The starting design is a nanobody modeled against an aminoglycoside adenylyltransferase from the Patescibacteria group. All structures and binding effects described here are computed, and none has been measured.

Target sequence: MTVNKYTRQLEDLALRIAKAAKESKKDYFIGGGLAIDFFYGQITRNHHDIDFHPILEDTVWWIEWFKSRGYKVTNRLDPKFPETWRVYNFEGEAIIDMWPLQQENGVLLINCEGKYVDAGRYWKETKLVDYKKVDIRIENPQRVLEQKTRHASQSQKYRRVDLHDFKLLGKEPK

Starting design: QVQLQESGGGLVQPGGSLRLSCAASGTDFSSALMGWYRQAPGKERELVASINSNNYEYYAESVEGRFTISRDNVKNTLYLQMNSLKPEDTAMYYCRDIWSNSWGQGTQVTVSS

Predicted starting complex, target first:
Amino acid sequence: MTVNKYTRQLEDLALRIAKAAKESKKDYFIGGGLAIDFFYGQITRNHHDIDFHPILEDTVWWIEWFKSRGYKVTNRLDPKFPETWRVYNFEGEAIIDMWPLQQENGVLLINCEGKYVDAGRYWKETKLVDYKKVDIRIENPQRVLEQKTRHASQSQKYRRVDLHDFKLLGKEPK
Amino acid sequence: QVQLQESGGGLVQPGGSLRLSCAASGTDFSSALMGWYRQAPGKERELVASINSNNYEYYAESVEGRFTISRDNVKNTLYLQMNSLKPEDTAMYYCRDIWSNSWGQGTQVTVSS
């Protein structure tokens, strides 16, 4: 599979996020399908966006970081998850889904309809991987697959890209 | 502690074949997600092929149809059969236990007339 220019843009931006976070001592992780590819050490398919999870208290810092580099940042206006954002490139493509998480007692929380609830993720399960000589913190690939299973249960089908990721990691979807 | 040892590299003419082996110890090999990677001088290390515990095989586009990954869970050995070799296949080849992020020392493959 030929990796397209858009996916290379996502890869490059993820590397720049990782560098910025390290320089500024900001905790974060990359989730979704890109986390699996960073774990593998190679982009194995095309991707739609970066799933970005900064720590909730750093949200404004990241919004300004993106804006200062020419990106447009908007609230997703999701009625269930009000503290979530999209980042758009110059072409108007939504290249980042930014879902900040609050850390409390080893558990990561998300604001759901005004209440902080368990996001089903744990900071200590994230992994630091060396990808193209950049240290990138990623979500545990098993947790990423669990999220894809929950999505498929809600939509009653697996996406083709999710089936690819299951096969790579030795898991069988229904 | 996972230990991986590659062998089988060498010098071969274009169009030739080689079979790489990777002996694994210190891991539950039958459950492992294993991969072959390669690095040519001045280039980044890249995935060549991987095989999971269910024997699902993944290949980089550049080698699909020419290379075959396989595993022997009795001998705890990973293989890479390389056919129709090209000069651009010249690289150091590495075995990896992907989940544990353990790497072998590598074996050199050189394809040259």
């Amino acid at each position: 599979m030929t990796v397209n220019k858009y996916t290379r843009q996502l890869e490059d931006l993820a590397l720049r996020i990782a560098k910025a976070a390290k320089e500024s001592k900001k905790d974060y992780f990359i989730g979704g399908g890109l986390a699996i590819d960073f774990f593998y050490g190679q982009i194995t398919r095309n991707h739609h966006d970066i799933d970005f999870h900064p720590i909730l208290e750093d949200t404004v810092w990241w919004i300004e970081w993106f804006k200062s580099r020419g990106y447009k940042v908007t609230n997703r206006l999701d009625p269930k998850f009000p503290e979530t954002w999209r980042v758009y490139n110059f072409e108007g493509e939504a290249i980042i889904d930014m879902w900040p998480l609050q850390q409390e007692n080893g558990v990561l929380l998300i604001n759901c309809e005004g209440k902080y609830v368990d996001a089903g993720r744990y900071w200590k399960e994230t992994k630091l991987v060396d990808y193209k000589k950049v240290d990138i913190r990623i979500e545990n690939p098993q947790r990423v697959l669990e999220q894809k299973t929950r999505h498929a249960s809600q939509s009653q089908k697996y996406r083709r890209v999710d089936l690819h990721d299951f096969k790579l990691l030795g898991k069988e979807p229904k | 502690q996972v230990q991986l040892q590659e062998s089988g590299g060498g010098l071969v003419q274009p169009g030739g074949s080689l079979r790489l082996s990777c002996a694994a110890s210190g891991t539950d090999f039958s459950s492992a997600l294993m991969g072959w990677y390669r690095q040519a001088p001045g280039k980044e290390r890249e995935l060549v092929a991987s095989i999971n515990s269910n024997n699902y095989e993944y290949y980089a586009e550049s080698v699909e149809g020419r290379f075959t990954i396989s595993r022997d869970n009795v001998k705890n050995t990973l293989y890479l059969q390389m056919n129709s070799l090209k000069p651009e296949d010249t690289a150091m080849y590495y075995c990896r236990d992907i989940w544990s992020n353990s790497w072998g020392q590598g074996t050199q493959v050189t394809v040259s007339s």

Residues are numbered sequentially along each chain, without an antibody numbering scheme. The binder's CDR1, CDR3 and framework gather around target Phe39 and Tyr40, with framework Tyr37 donating or accepting a hydrogen bond at the Tyr40 backbone and Leu47 lying against Tyr40 and Gln42. CDR2 covers the target's helical stretch from His164 to Leu169 and the loop that follows. Each variant is built on the best design so far, the working design, and compared with it. Mutations are always in the binder.

## Variant 1

The model here carries Leu33 to Trp and Tyr56 to Glu, and the pair appears to impair binding severely. Leu33 in CDR1 originally rests against target Tyr40 and Leu169, and Tyr56 in CDR2 against target Lys167. The variant has no reliable placement, so its contacts are unknown. Crowding by the large indole is plausible, but the two effects cannot be separated.

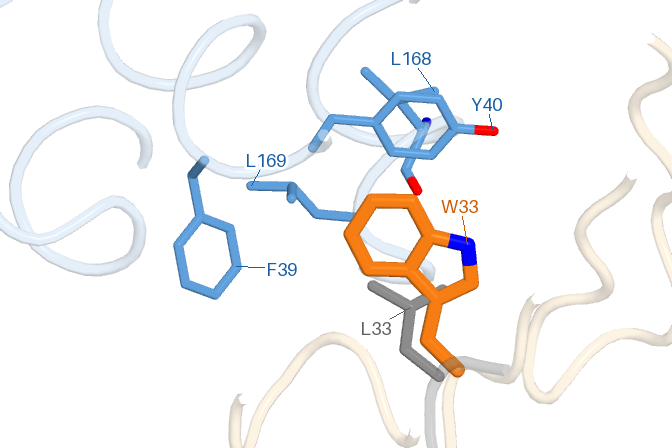
Leu33 to Trp beside target Phe39, Tyr40, Leu168 and Leu169, with the old side chain in gray, the new in orange and target residues in blue. The close-ups each come from a single predicted structure, whose polar contacts are dashed; the text goes by what most predictions agree on, which may be fewer bonds.

## Variant 2

With Tyr56 to Glu and Arg96 to Asp introduced, predicted affinity falls sharply, and no dependable complex emerges. Arg96 in CDR3 had hydrogen-bonded to the backbone of target Phe39 and Tyr40. Aspartate is shorter and cannot donate such bonds, a likely cost, although Glu56 may also contribute.

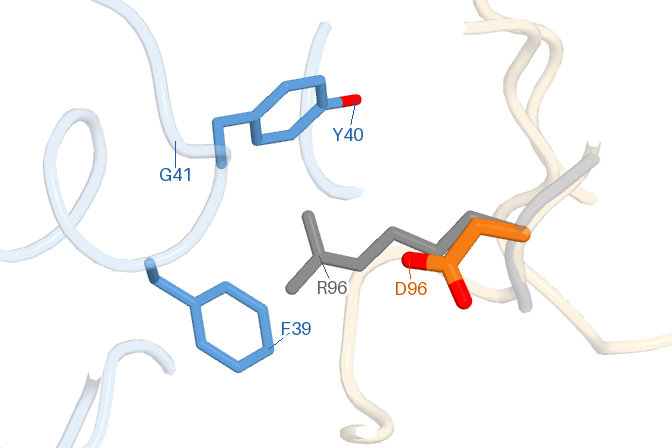
Arg96 to Asp, overlaid on the earlier pose, with target Phe39, Tyr40 and Gly41.

## Variant 3

Tyr56 to Trp, assessed against the target, gives a loss in predicted affinity. Tryptophan offers a broader ring than the tyrosine that lay along target Lys167, but the binder's position becomes uncertain, and contacts cannot explain the loss.

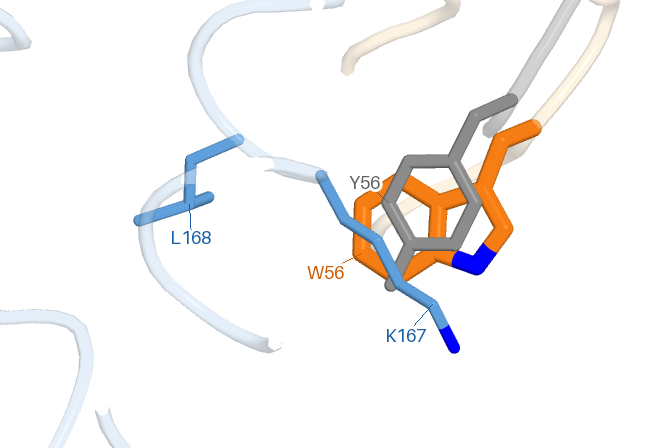
Tyr56 to Trp with target Lys167 and Leu168.

## Variant 4

Asn52 to Gln and Asn54 to Arg are modeled together in CDR2 and appear to weaken binding greatly. Asn52 had bonded to the backbone of target Lys167 and touched Gly170, while Asn54 only grazed Gly170 and Glu172. No trustworthy pose results. The longer glutamine may overshoot its backbone partner, though arginine could equally be responsible.

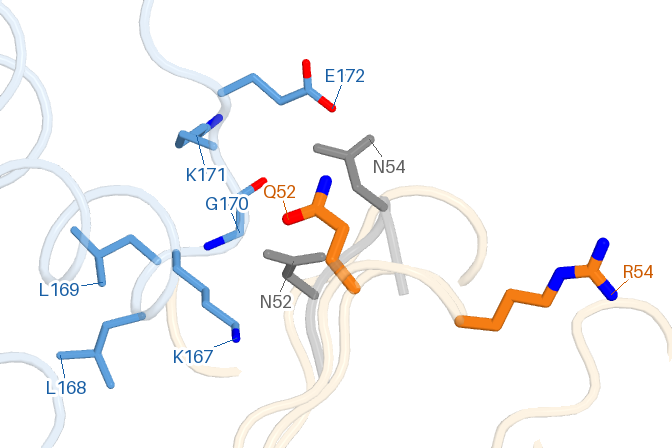
Asn52 to Gln and Asn54 to Arg with target residues Lys167 through Glu172.

## Variant 5

After Tyr58 to Gln and Arg96 to Tyr, computed affinity drops steeply. Tyr58 in CDR2 had bonded to the backbone of target Thr44 and contacted Thr44, His164 and Leu168. The variant cannot be placed with confidence, perhaps because it gives up both that ring and the arginine that bonded to the target backbone.

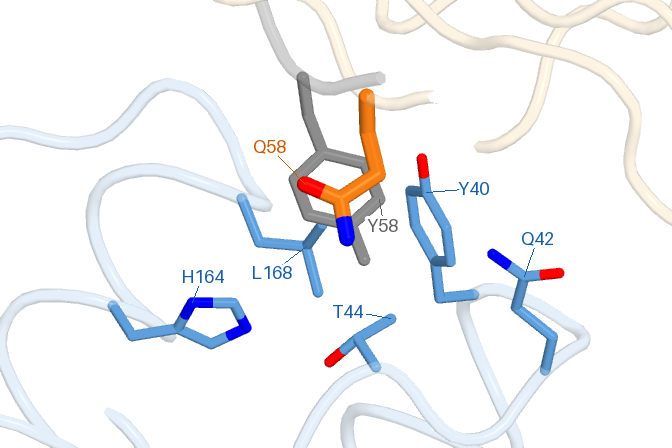
Tyr58 to Gln with target Tyr40, Gln42, Thr44, His164 and Leu168.

## Variant 6

Ile98 to Pro with Ser100 to Arg yields a large predicted loss in affinity, with no settled pose. Ile98 had supplied nonpolar contact to target Phe39 and Tyr40, whereas Ser100 had no consistent partner. Proline could distort CDR3, but this pair does not isolate its effect.

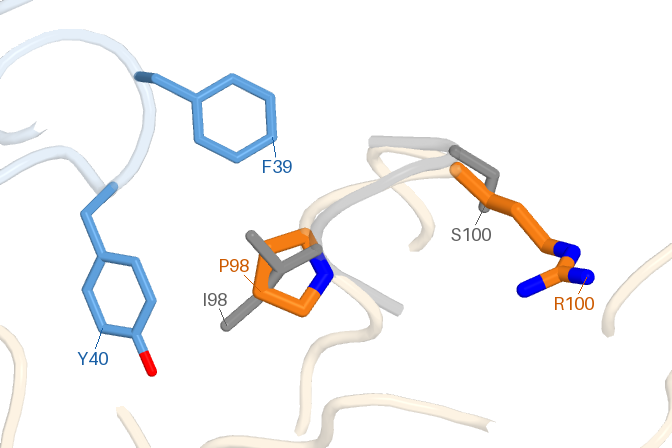
Ile98 to Pro and Ser100 to Arg with target Phe39 and Tyr40.

## Variant 7

This model combines Asn54 to His with Trp99 to Leu, and binding appears much weaker. Trp99 in CDR3 had spanned target Phe39, Pro141, Gln142 and Leu169, while Asn54 was peripheral. The new arrangement is unresolved. Leucine probably covers too little of this largely nonpolar patch, though His54 is not ruled out.

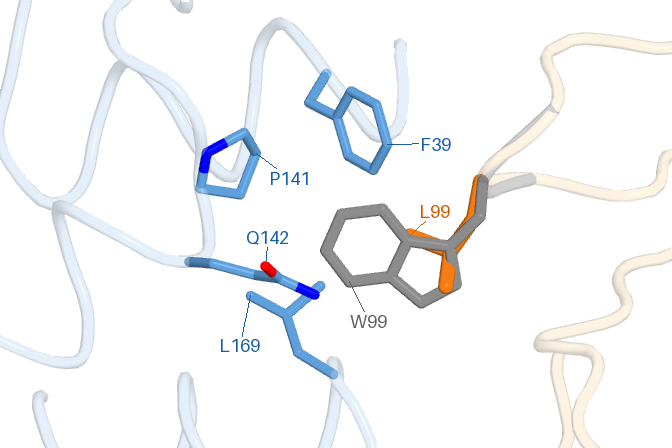
Trp99 to Leu, overlaid on the earlier pose, with target Phe39, Pro141, Gln142 and Leu169.

## Variant 8

With Tyr56 to Met and Trp99 to His, predicted affinity declines heavily, and the complex is again ill defined. Methionine removes the ring beside target Lys167, and histidine is smaller and more polar than tryptophan. Both Trp99 replacements are consistent with a need for a large ring, but neither is tested alone.

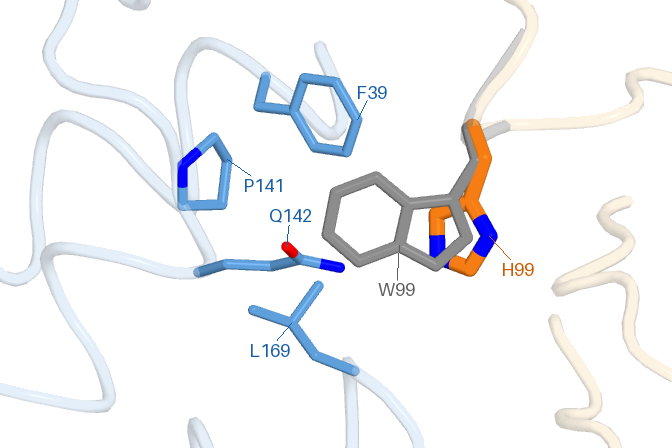
Trp99 to His, overlaid on the earlier pose, with target Phe39, Pro141, Gln142 and Leu169.

## Variant 9

Arg96 to Ile produces a large loss in computed affinity and leaves no credible pose. This single mutation shows that position 96 matters in its own right. Isoleucine's side chain cannot hydrogen-bond, so losing the links to the backbone of target Phe39 and Tyr40 is the likely cause.

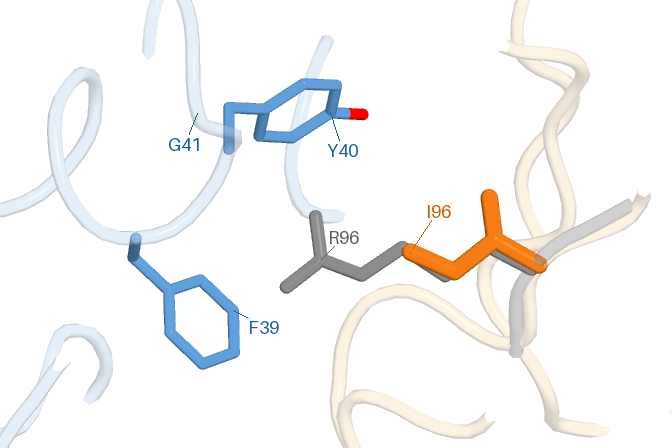
Arg96 to Ile, overlaid on the earlier pose, with target Phe39, Tyr40 and Gly41.

## Variant 10

Leu33 to Val and Tyr56 to Trp are modeled together and appear to enhance binding greatly. Val33 keeps contact with target Leu169 but draws back from Tyr40. Trp56 reaches target Leu168 as well as Lys167, and binder Trp99 gains target Lys171.

Trp56 alone was unfavorable, so the smaller residue at 33 may let the binder settle where the larger ring is useful. Val33 is not tested alone. Both mutations enter the working design.

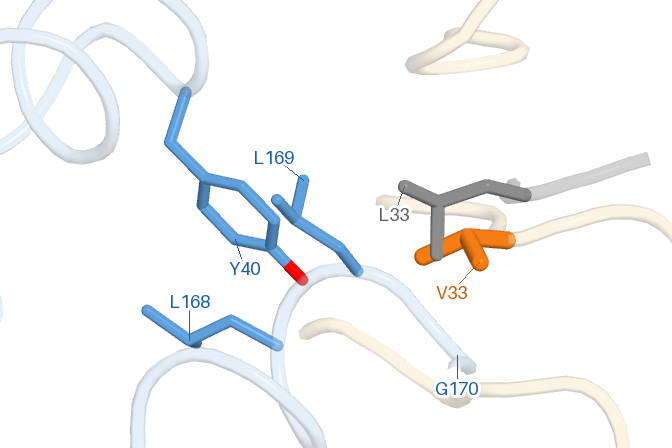
Leu33 to Val with target Tyr40, Leu168, Leu169 and Gly170.

## Variant 11

With Tyr58 to Leu introduced, predicted affinity holds about steady. Leucine still touches target Thr44 but loses the backbone hydrogen bond and the contacts with His164 and Leu168. These appear dispensable in this setting, and the working design keeps Tyr58.

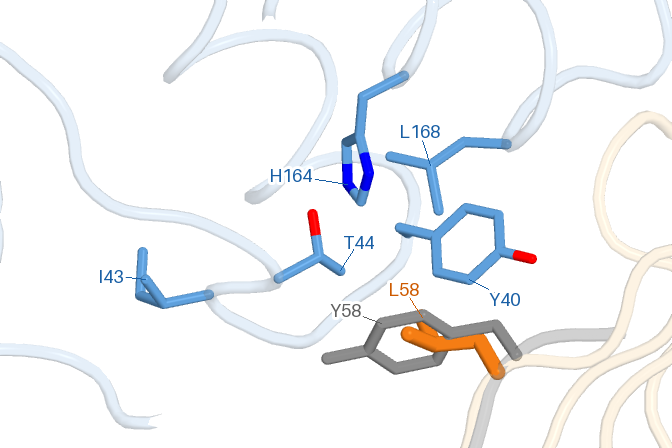
Tyr58 to Leu with target Tyr40, Ile43, Thr44, His164 and Leu168.

## Variant 12

Tyr58 to Leu with Ile98 to Pro gives a large drop in predicted affinity, and the pose becomes unreliable. Since Leu58 alone was tolerated, proline is implicated. It probably sacrifices isoleucine's fit against target Phe39 and Tyr40, or bends the loop carrying binder Arg96 and Trp99.

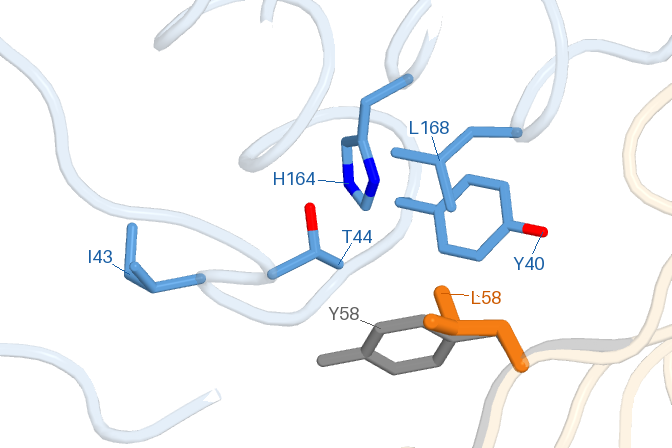
Tyr58 to Leu, overlaid on the earlier pose, with target Tyr40, Ile43, Thr44, His164 and Leu168.

## Variant 13

The mutations modeled here are Trp56 to Tyr and Tyr58 to Leu, and they appear to impair binding strongly. Tyr56 contacts only target Lys167, Leu58 only target Thr44, and binder Trp99 loses target Gln142. Comparison with Variant 11 shows that Trp56 matters when Leu58 is present. A likely reason is that neither position now covers target Leu168.

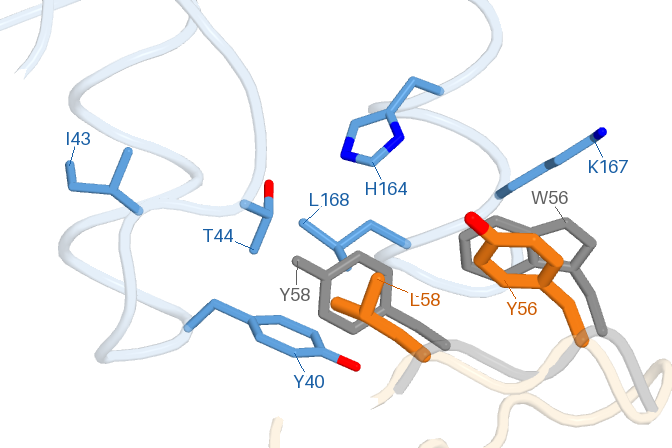
Tyr58 to Leu and Trp56 to Tyr with target Tyr40, Ile43, Thr44, His164, Lys167 and Leu168.

## Variant 14

With Ser53 to Asn in CDR2, predicted affinity rises. Serine only brushed target Gly170, whereas asparagine sits against it and hydrogen-bonds to its backbone. Glycine leaves the main chain accessible, and the longer amide side chain seems well suited to reach it. Asn53 joins the working design.

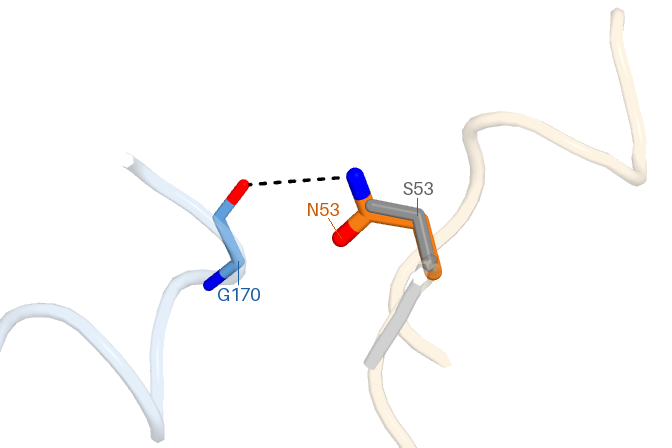
Ser53 to Asn with target Gly170.

## Variant 15

Asn53 to Ser with Arg96 to Lys brings a large loss in computed affinity, without a dependable pose. The reversion removes the residue that bonded to target Gly170, but the earlier Ser53 design had a defined interface, which points to lysine. Positive charge alone seems insufficient; arginine's broad guanidinium group is probably needed to bridge the backbone of target Phe39 and Tyr40.

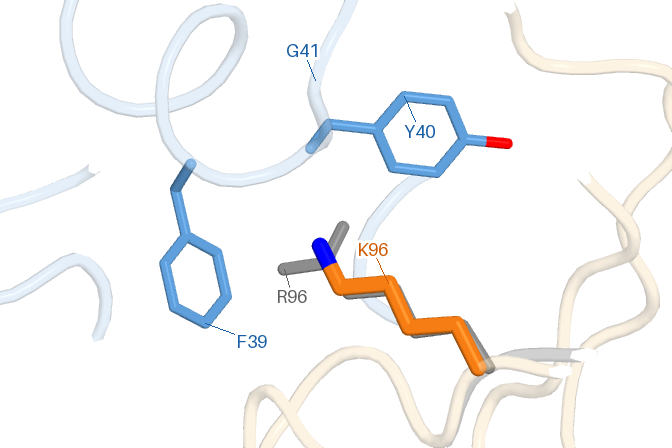
Arg96 to Lys with target Phe39, Tyr40 and Gly41.

## Variant 16

Val33 to Thr and Tyr58 to Pro, modeled together, appear to reduce binding greatly. Valine's contacts in the working design are light, and threonine adds hydrogen bonds to the backbone of target Leu169 and Gly170. Proline, however, loses tyrosine's hold on target Thr44 and His164 and only skims Tyr40.

Binder Trp56 gains target His164 and Trp99 gains Leu145, but binder Leu47 loses its backbone bond to target Gln42, and Asn52 and Asn53 no longer rest against Gly170. The interface seems to shift at a cost the new bonds do not repay, though neither mutation is isolated.

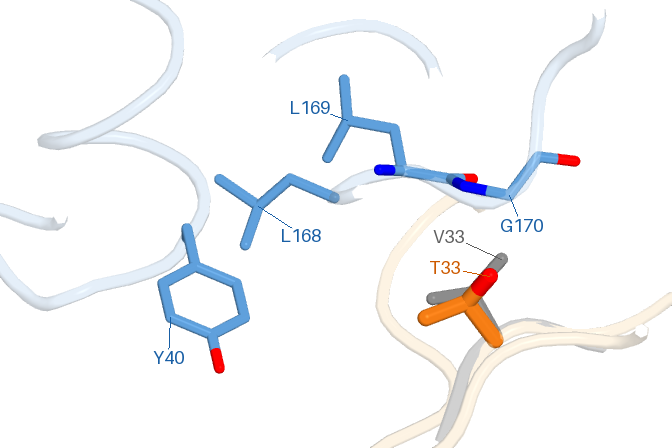
Val33 to Thr with target Tyr40, Leu168, Leu169 and Gly170.

## Variant 17

With Tyr58 to Phe and Asn101 to Ser, predicted affinity increases. Phenylalanine gives up the hydrogen bond to target Thr44, keeps ring contact with Thr44 and His164, and regains Leu168, which Tyr58 had ceased to contact in the working design. In CDR3, Ser101 lightly touches target Phe39, where asparagine had no stable partner. Better nonpolar contact may explain the gain, but credit cannot be divided. Both mutations are retained.

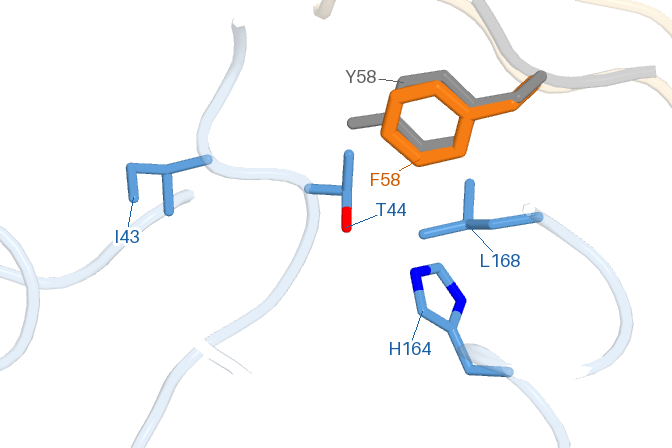
Tyr58 to Phe with target Ile43, Thr44, His164 and Leu168.

## The overall best design

Variant 17 is the best design, with a confidently modeled interface and predicted binding far stronger than at the start. It carries Leu33 to Val, Ser53 to Asn, Tyr56 to Trp, Tyr58 to Phe and Asn101 to Ser.

Final design: QVQLQESGGGLVQPGGSLRLSCAASGTDFSSAVMGWYRQAPGKERELVASINNNNWEFYAESVEGRFTISRDNVKNTLYLQMNSLKPEDTAMYYCRDIWSSSWGQGTQVTVSS

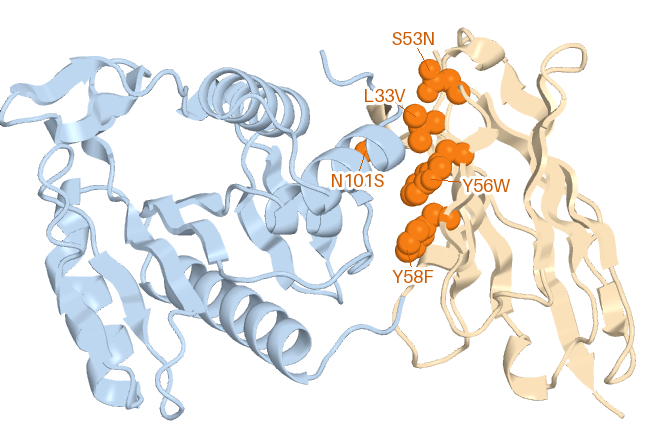
The whole final complex, with the target in pale blue, the binder in pale orange and side chains that differ from the start as orange spheres.

## What the target favors

Around target Phe39 and Tyr40, the predictions favor binder Arg96 for backbone hydrogen bonds and Ile98 for nonpolar contact, supported by Tyr37, Leu47 and Ser50, which are not varied. Trp99 appears to suit the neighboring patch, where it finally covers target Phe39, Pro141, Gln142, Leu169 and Lys171 and bonds to the Leu169 backbone.

Along the target helix from His164 to Leu169, they favor a compact Val33 paired with a broad Trp56. Position 58 suits a hydrophobic side chain, with phenylalanine in the best design, and does not need a hydroxyl. At the helix end and the following loop, short amides fit: binder Asn52 and Asn53 bond to the backbone of target Lys167 and Gly170, and Asn54 to Glu172.

The predictions argue most clearly against replacing Arg96, even with lysine, and against proline at 98. On evidence from paired mutations only, they also discourage shrinking Trp99, lengthening Asn52, or placing tryptophan at 33, glutamate at 56, or glutamine or proline at 58.